# Reading a nanobody interface with a Pcc1-like subunit

The starting design is a 126-residue nanobody that sits across helices and strands of its target, the KEOPS complex Pcc1-like subunit from the TACK group.

Target sequence: MSGPPHEARLELKVAEKARLALFKALKPEVESKAPGCDVAMTFNGEKLIITFNARSLSRLRAVLNSYLRWIKSICEAIDVT

Starting nanobody: EVQLVESGGGLVQPGGSLRLSCAASGFSLDLLMPIHWVRRAPGKGEELVARIRPADGDTYYADSVKGRFTISADISKNTAYLQMNSLRVEDTAVYYCARDNFTRLNEPGPYNFDHWGQGTLVTVSS

In silico complex, binder last:
Amino acid sequence: MSGPPHEARLELKVAEKARLALFKALKPEVESKAPGCDVAMTFNGEKLIITFNARSLSRLRAVLNSYLRWIKSICEAIDVT
Amino acid sequence: EVQLVESGGGLVQPGGSLRLSCAASGFSLDLLMPIHWVRRAPGKGEELVARIRPADGDTYYADSVKGRFTISADISKNTAYLQMNSLRVEDTAVYYCARDNFTRLNEPGPYNFDHWGQGTLVTVSS
């Protein structure tokens, strides 16, 4: 059953040194229009805001978890000092 | 303190060229925040002319200037430029550079210009 989108919103405060790397790594994923989930991204000063609108809860969970893993990996790679 | 200082305006004949500069201080142009050129002519509202996002090189041009104007940035000099070629009388305006506090993908929304320069006058007249 296709009902209204299932929504999620991530808001993260992002250290200045990580902002460019996150933007470059996430931009192609956001723009590729993952099947079954619309993703939008905004940097607003120090905050990274990502919104998800999915056709199903399981799709939402899958896409959300992928983004969280990517963000964690990028931030860990930057945090070498 | 964040500052933007425009220069390079002047009087030029139709068909001529000018290069505007927008020197930034108090922040680095290699941030995600786009830099815009906005113009205001007498009796008209503000018009977005061009935008550059230095982080990924993304650019935008208004239809009225496509093919004639080129926006660029030199990170080492912390300066954005607007190369204006094939100038027309209707390009006469005060040109401002402005910093947009939002970087958006797949989300429509208004610009949020948090800092403006003082403007530089461009007059195109025969």

CDR3 makes backbone hydrogen bonds with target Met41 and Phe43, while all three CDRs meet on target Phe23. Numbering is sequential along each chain, without an antibody scheme, and residues belong to the nanobody unless marked as the target's. Every structure here is computed, so each effect on binding is a prediction rather than a measurement.

## CDR3 between helix and strand

Leu105 rests against target Phe23, Lys27, Val30 and Met41, sharing a backbone hydrogen bond with the last. Asn106 hydrogen-bonds to the backbone of target Val30 and Val39 and touches target Ala40. Should Leu105Phe+Asn106Trp be considered a gain-of-binding mutant?

Prediction: No, it loses a great deal of binding. No reliable pose emerges. Two aromatic rings may crowd this patch, though the pair cannot tell us which matters more.

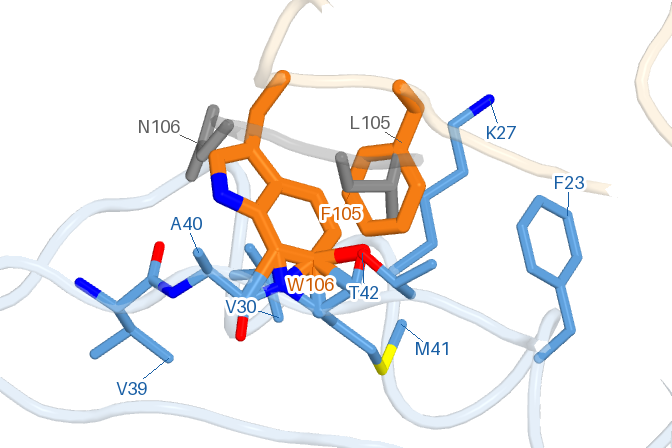
Leu105Phe+Asn106Trp near target Phe23, Val30 and Met41, with old side chains gray, new ones orange and target residues blue. Dashes in these pictures mark polar contacts in a single prediction; the text counts only contacts that most of the models share.

Glu107 touches target Ala40 and hydrogen-bonds to target Thr42. Does Leu105Trp+Glu107Met, which also replaces the leucine beside target Phe23, improve complementarity?

Prediction: No, binding worsens sharply. The nanobody's placement is uncertain. Methionine cannot reproduce glutamate's hydrogen bond, and tryptophan may be too large.

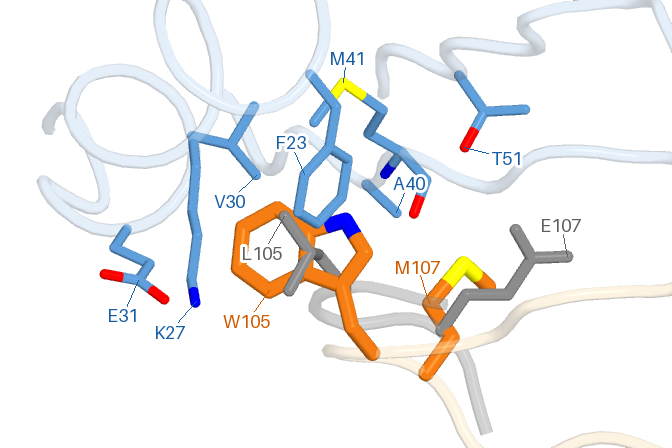
Leu105Trp+Glu107Met beside target Phe23, Ala40 and Met41.

What is the expected outcome of Asn106Thr, which replaces only the amide bonded to the backbone of target Val30 and Val39?

Prediction: Probably diminished binding. There is no dependable pose, but the shorter, branched threonine plausibly fails to span those backbone groups.

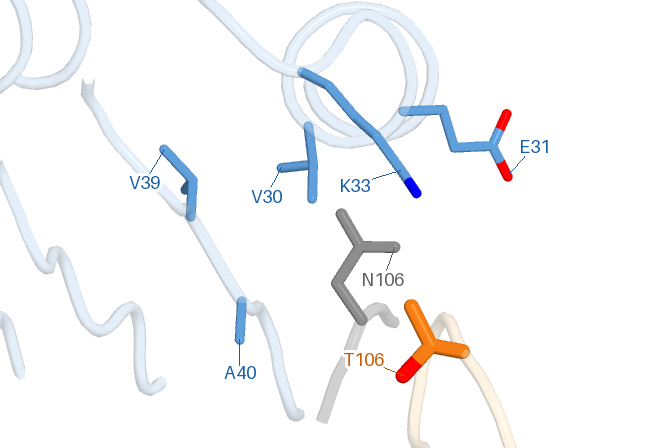
Asn106Thr with target Val30, Val39 and Ala40.

## Around target Phe23 and the neighboring strand

In CDR1, Leu32 nestles among target Arg19, Leu20, Phe23 and Phe43. Should we worry about Leu32Trp, or welcome it?

Prediction: Worry, since binding is expected to worsen. The complex is poorly defined, perhaps because a site that suits leucine cannot easily hold an indole ring.

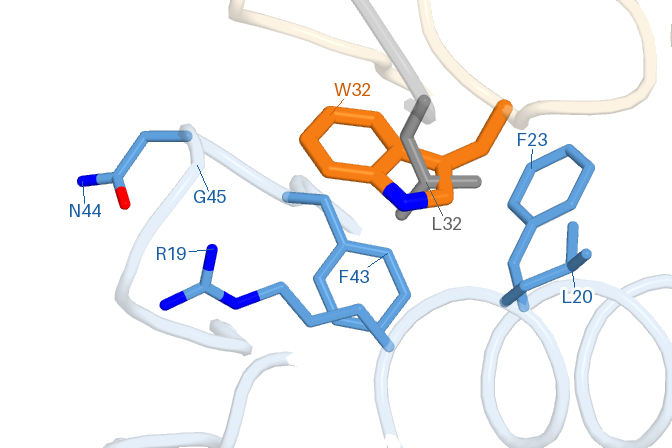
Leu32Trp among target Arg19, Leu20, Phe23 and Phe43.

The baseline, our best design so far, is still the start. Would Leu105Trp alone, at the contact with target Phe23, Lys27, Val30 and Met41, raise or lower binding?

Prediction: Lower it, most likely by a lot. No convincing pose remains. Tryptophan is thus enough for a large predicted loss even with Glu107 intact, probably through its bulk.

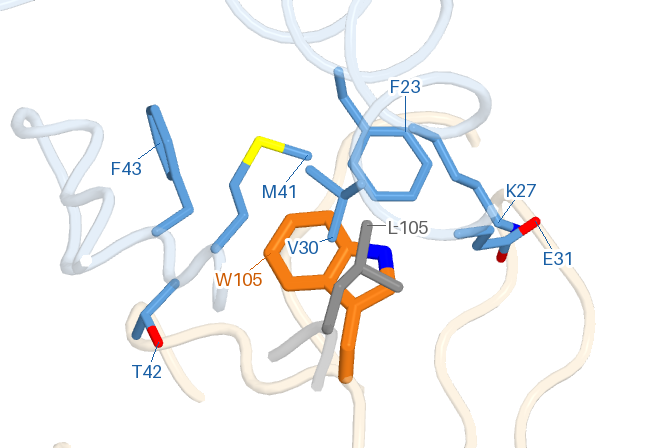
Leu105Trp against target Phe23, Lys27, Val30 and Met41.

In CDR2, Arg53 leans on target Phe23, near the like charge of target Lys27. How would Arg53Lys change the interaction?

Prediction: It would weaken it. The new contacts cannot be trusted. Lysine may keep the repulsion while giving up arginine's flat surface for packing.

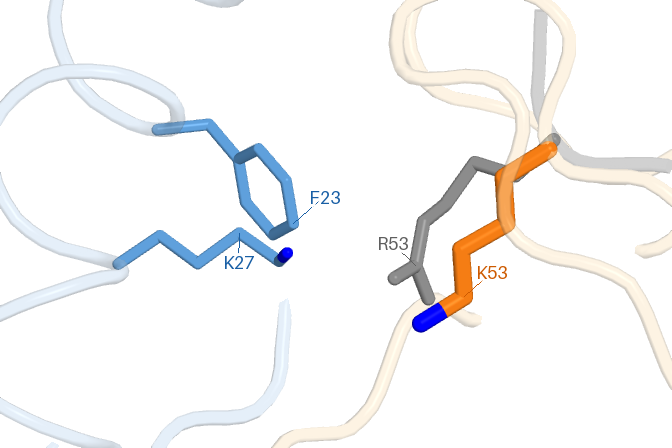
Arg53Lys near target Phe23 and Lys27.

Asn106 and Glu107 between them hydrogen-bond to target Val30, Val39 and Thr42. Does Asn106Trp+Glu107Asn count as a gain of binding?

Prediction: No, it loses binding heavily. The mutant has no settled placement. Enlarging one side chain and shortening the other may disrupt both sets of bonds.

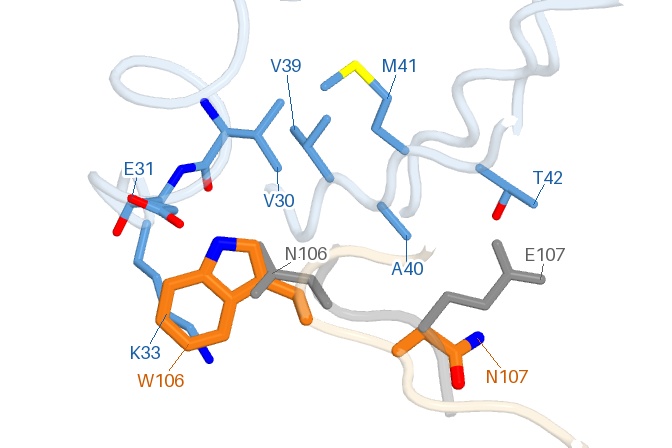
Asn106Trp+Glu107Asn alongside target Val30, Val39 and Thr42.

Asn101 only grazes target Phe43, Asn44 and Gly45, whereas Leu105 is lodged between target Phe23 and Met41. Does Asn101His+Leu105Met improve the fit?

Prediction: No, binding worsens. The pose is doubtful. Flexible methionine may fill leucine's place less well, but histidine could also be responsible.

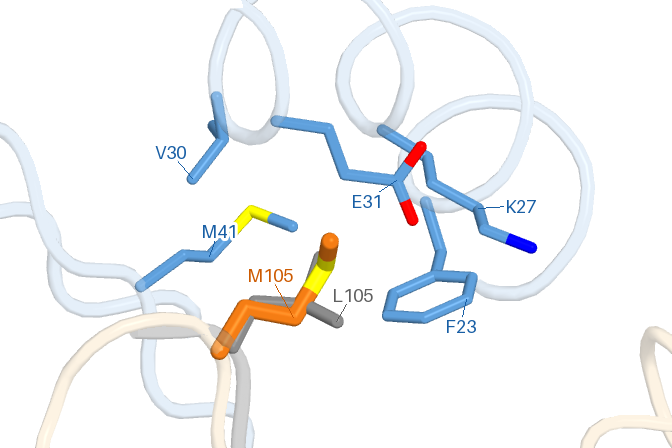
The Leu105Met swap with target Phe23, Val30 and Met41.

Arg53 and Leu105 both touch target Phe23. What should we expect of Arg53Trp+Leu105Met?

Prediction: Probably much diminished binding. No credible arrangement appears. Changing two neighbors of one ring may spoil the packing around it, though neither swap is tested alone.

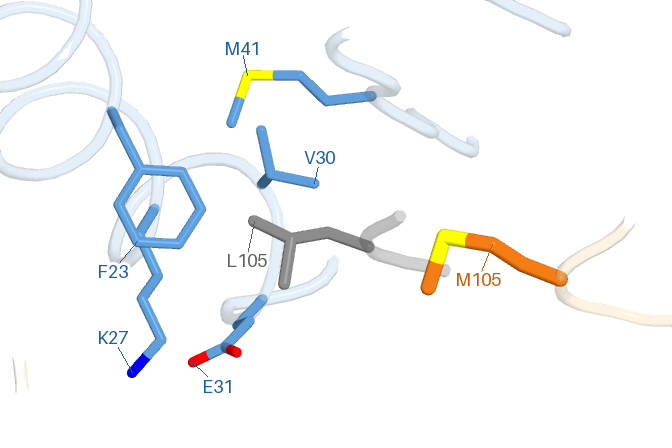
Leu105Met near target Phe23, Lys27 and Met41, with the mutant laid onto the earlier design's pose.

Asp56 touches target Phe23 and forms a salt bridge with target Lys27. Is Asp56Glu cause for concern, or not?

Prediction: It is, as binding should worsen. The geometry is unresolved. Since the charge is conserved, the extra methylene may misplace the carboxylate.

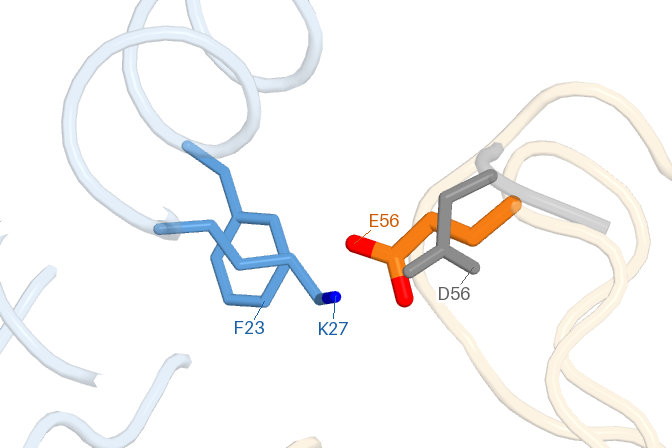
Asp56Glu beside target Phe23 and Lys27.

Arg104 lies against target Thr42. Relative to the baseline, would Arg104Phe raise or lower binding?

Prediction: Most likely lower it, and steeply. Without a reliable pose, we can only suppose that a rigid ring substitutes poorly for a flexible, polar chain here.

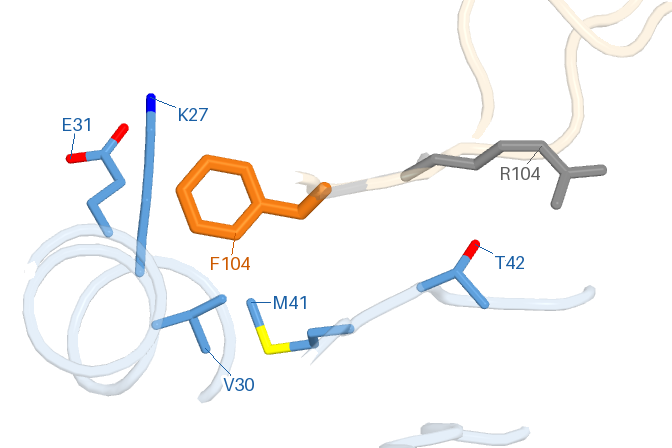
Arg104Phe with target Met41 and Thr42.

## The rim and the hydrophobic center

Met33 in CDR1 has no consistent contact with the target. How would Met33Tyr change the interaction?

Prediction: It would strengthen it, and this mutant becomes the baseline. Tyr33 makes no lasting contact either. Elsewhere, Asn101 gains a backbone hydrogen bond with target Gly45, and Arg53 leaves target Phe23. The effect seems indirect, perhaps through the way the loops settle.

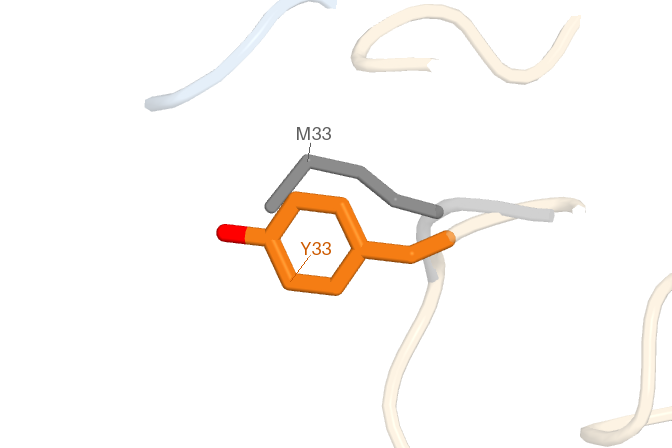
Met33Tyr, with no target residue close enough to be drawn.

Leu31 now just brushes target Glu16, and Leu105 still meets target Phe23, Lys27, Val30 and Met41. Should Leu31Asp+Leu105Ile be considered a gain-of-binding mutant?

Prediction: Yes, it gains binding, and both swaps join the baseline. Asp31 forms a salt bridge with target Arg19, despite the nearby negative charge of target Glu16. Ile105 keeps leucine's contacts and adds target Glu31. Arg53 returns to target Phe23, and Asn101 hydrogen-bonds to target Asn44. The charge pair, the reshaped packing or both could account for the gain.

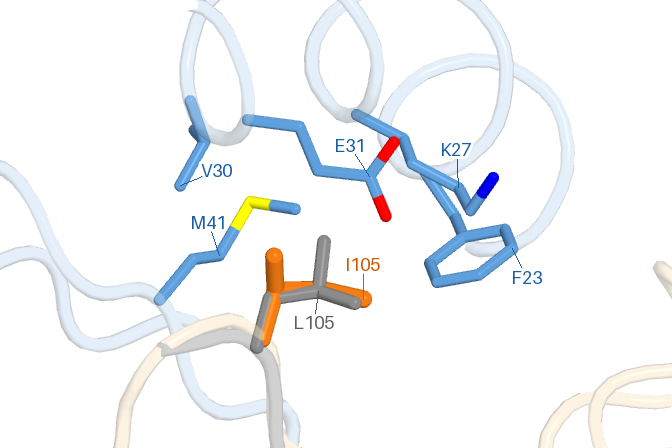
The Leu105Ile swap among target Phe23, Val30, Glu31 and Met41.

Ile105 now spans target Phe23, Lys27, Val30, Glu31 and Met41. Does Ile105Thr improve complementarity?

Prediction: No, binding worsens greatly. The pose becomes unreliable. Threonine keeps the branching but is smaller and polar, which suggests that this site needs filling with hydrocarbon.

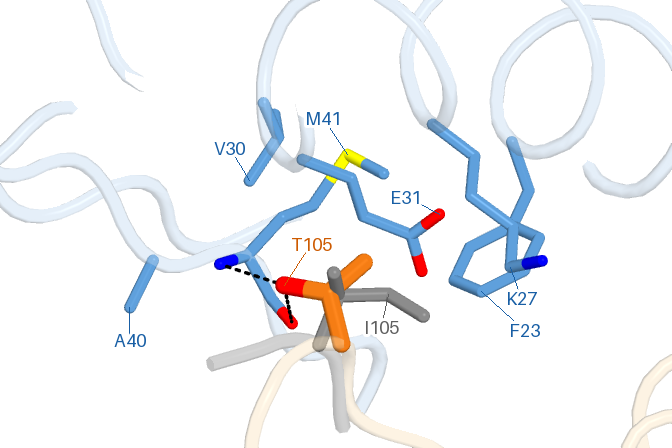
Ile105Thr facing target Phe23, Val30 and Met41.

Arg53 contacts target Phe23, and Phe102 contacts target Asn44. What is the expected outcome of Arg53Gln+Phe102Thr?

Prediction: Probably improved binding, so both swaps carry forward. Gln53 has no stable contact, while Thr102 still touches target Asn44. The Leu32 backbone gains a hydrogen bond to target Arg19 and Tyr33 gains one to target Glu16, although Asn101 loses its bond to target Asn44. Removing positive charge near target Lys27 may help, but neither swap can claim the credit alone.

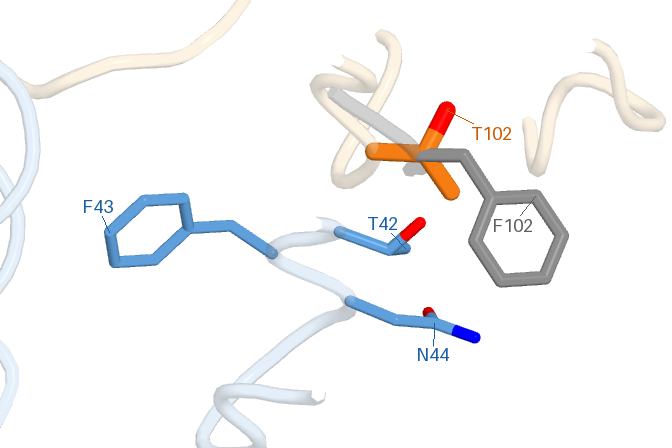
The Phe102Thr swap beside target Thr42, Phe43 and Asn44.

## CDR3 along the strand to target Gly45

Asn101 shares a backbone hydrogen bond with target Gly45, and Ile105 touches target Phe23, Val30, Glu31 and Met41. Should Asn101Tyr+Ile105Trp worry us or please us?

Prediction: Worry us, because binding is expected to fall sharply. No trustworthy pose results. This echoes the other tryptophan mutants at 105, though tyrosine may contribute.

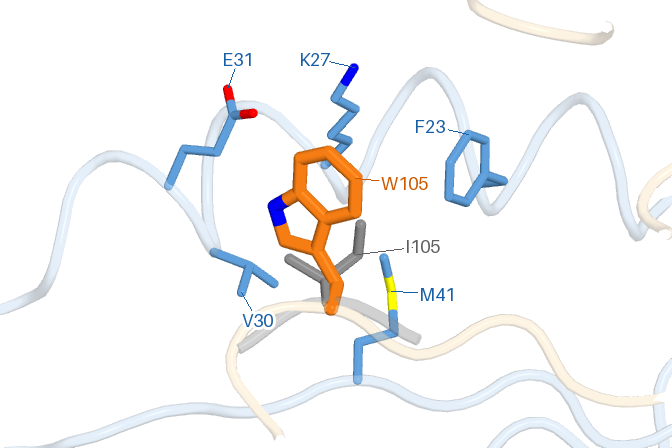
The Ile105Trp swap near target Phe23, Val30, Glu31 and Met41.

Would Asn101Ile alone, at that same backbone contact with target Gly45, raise or lower binding?

Prediction: Raise it, most likely, and it enters the baseline. Ile101 keeps the hydrogen bond and also presses against target Gly45, while Asn112 gains a hydrogen bond to target Asn44. A branched side chain may both add packing and steady the extended backbone.

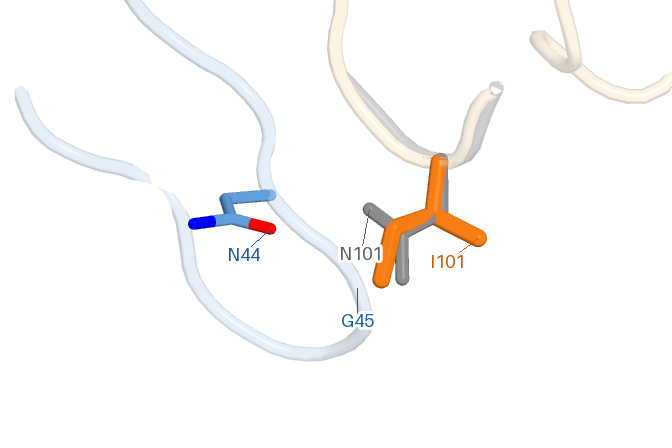
Asn101Ile next to target Asn44 and Gly45.

Thr103 touches target Phe23 and pairs with the backbone of target Phe43. Asn106 still bonds to target Val30 and Val39. How would Thr103Asn+Asn106Val change the interaction?

Prediction: It would weaken it severely. The placement is unclear. Valine's side chain cannot hydrogen-bond, and asparagine may pack less well than threonine, so either could matter.

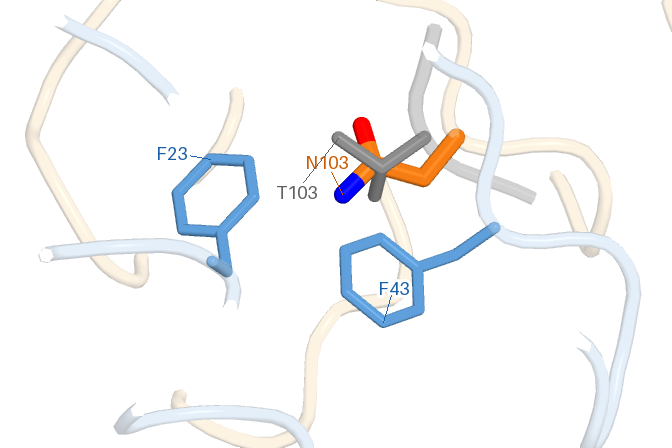
The Thr103Asn swap with target Phe23 and Phe43.

Take the same positions, with their bonds to target Phe43, Val30 and Val39. Is Thr103Tyr+Asn106His a gain-of-binding mutant?

Prediction: No, it loses binding by a wide margin. Yet Tyr103 retains threonine's contacts, and His106 keeps asparagine's while adding target Glu31. Packing is lost elsewhere: Leu32 with target Arg19, Asp56 with target Lys27, and Ile105 with target Phe23. The larger rings may preserve their own contacts while nudging the neighbors away.

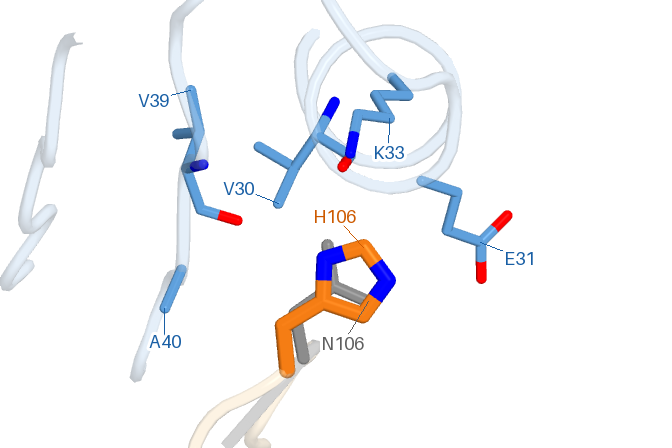
The Asn106His swap near target Val30, Glu31, Val39 and Ala40.

## The whole interface

The best design is Leu31Asp+Met33Tyr+Arg53Gln+Asn101Ile+Phe102Thr+Leu105Ile, predicted to bind far better than the start, with a confidently modeled interface.

Final nanobody: EVQLVESGGGLVQPGGSLRLSCAASGFSLDDLYPIHWVRRAPGKGEELVARIQPADGDTYYADSVKGRFTISADISKNTAYLQMNSLRVEDTAVYYCARDITTRINEPGPYNFDHWGQGTLVTVSS

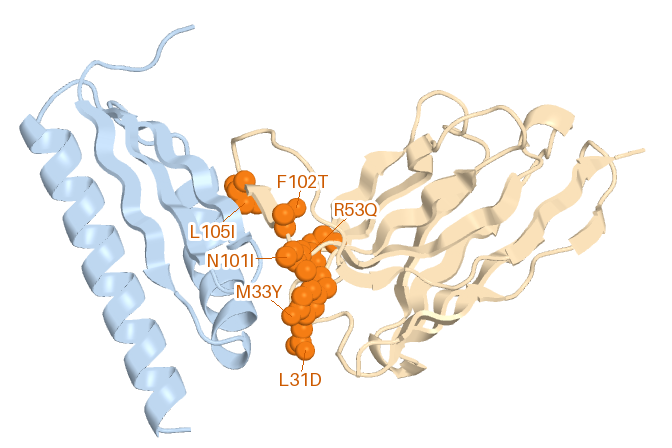
The final complex, with the target pale blue, the nanobody pale orange and side chains that differ from the start as orange spheres.

What, then, does this target want? The predictions favor a CDR3 whose backbone pairs with target Gly45, Phe43 and Met41 through positions 101, 103 and 105. They favor isoleucine at 101 and a medium aliphatic side chain at 105, with compact Thr103 retained. Polar residues flank this center: Asn106 reaches the target backbone, and Arg104 and Glu107 bond to target Thr42.

Around target Phe23, they favor leucine at 32 and the short acid Asp56 facing target Lys27. Tyrosine suits 33. Asp31, Gln53, Thr102 and Ile105 are supported as members of paired swaps, and the Asp31 salt bridge is absent from the final model.

The predictions argue against tryptophan or threonine at 105, tryptophan at 32, phenylalanine at 104 and every tested mutant that replaces Asn106. They also disfavor lysine at 53 and glutamate at 56, where keeping the charge does not appear to be enough.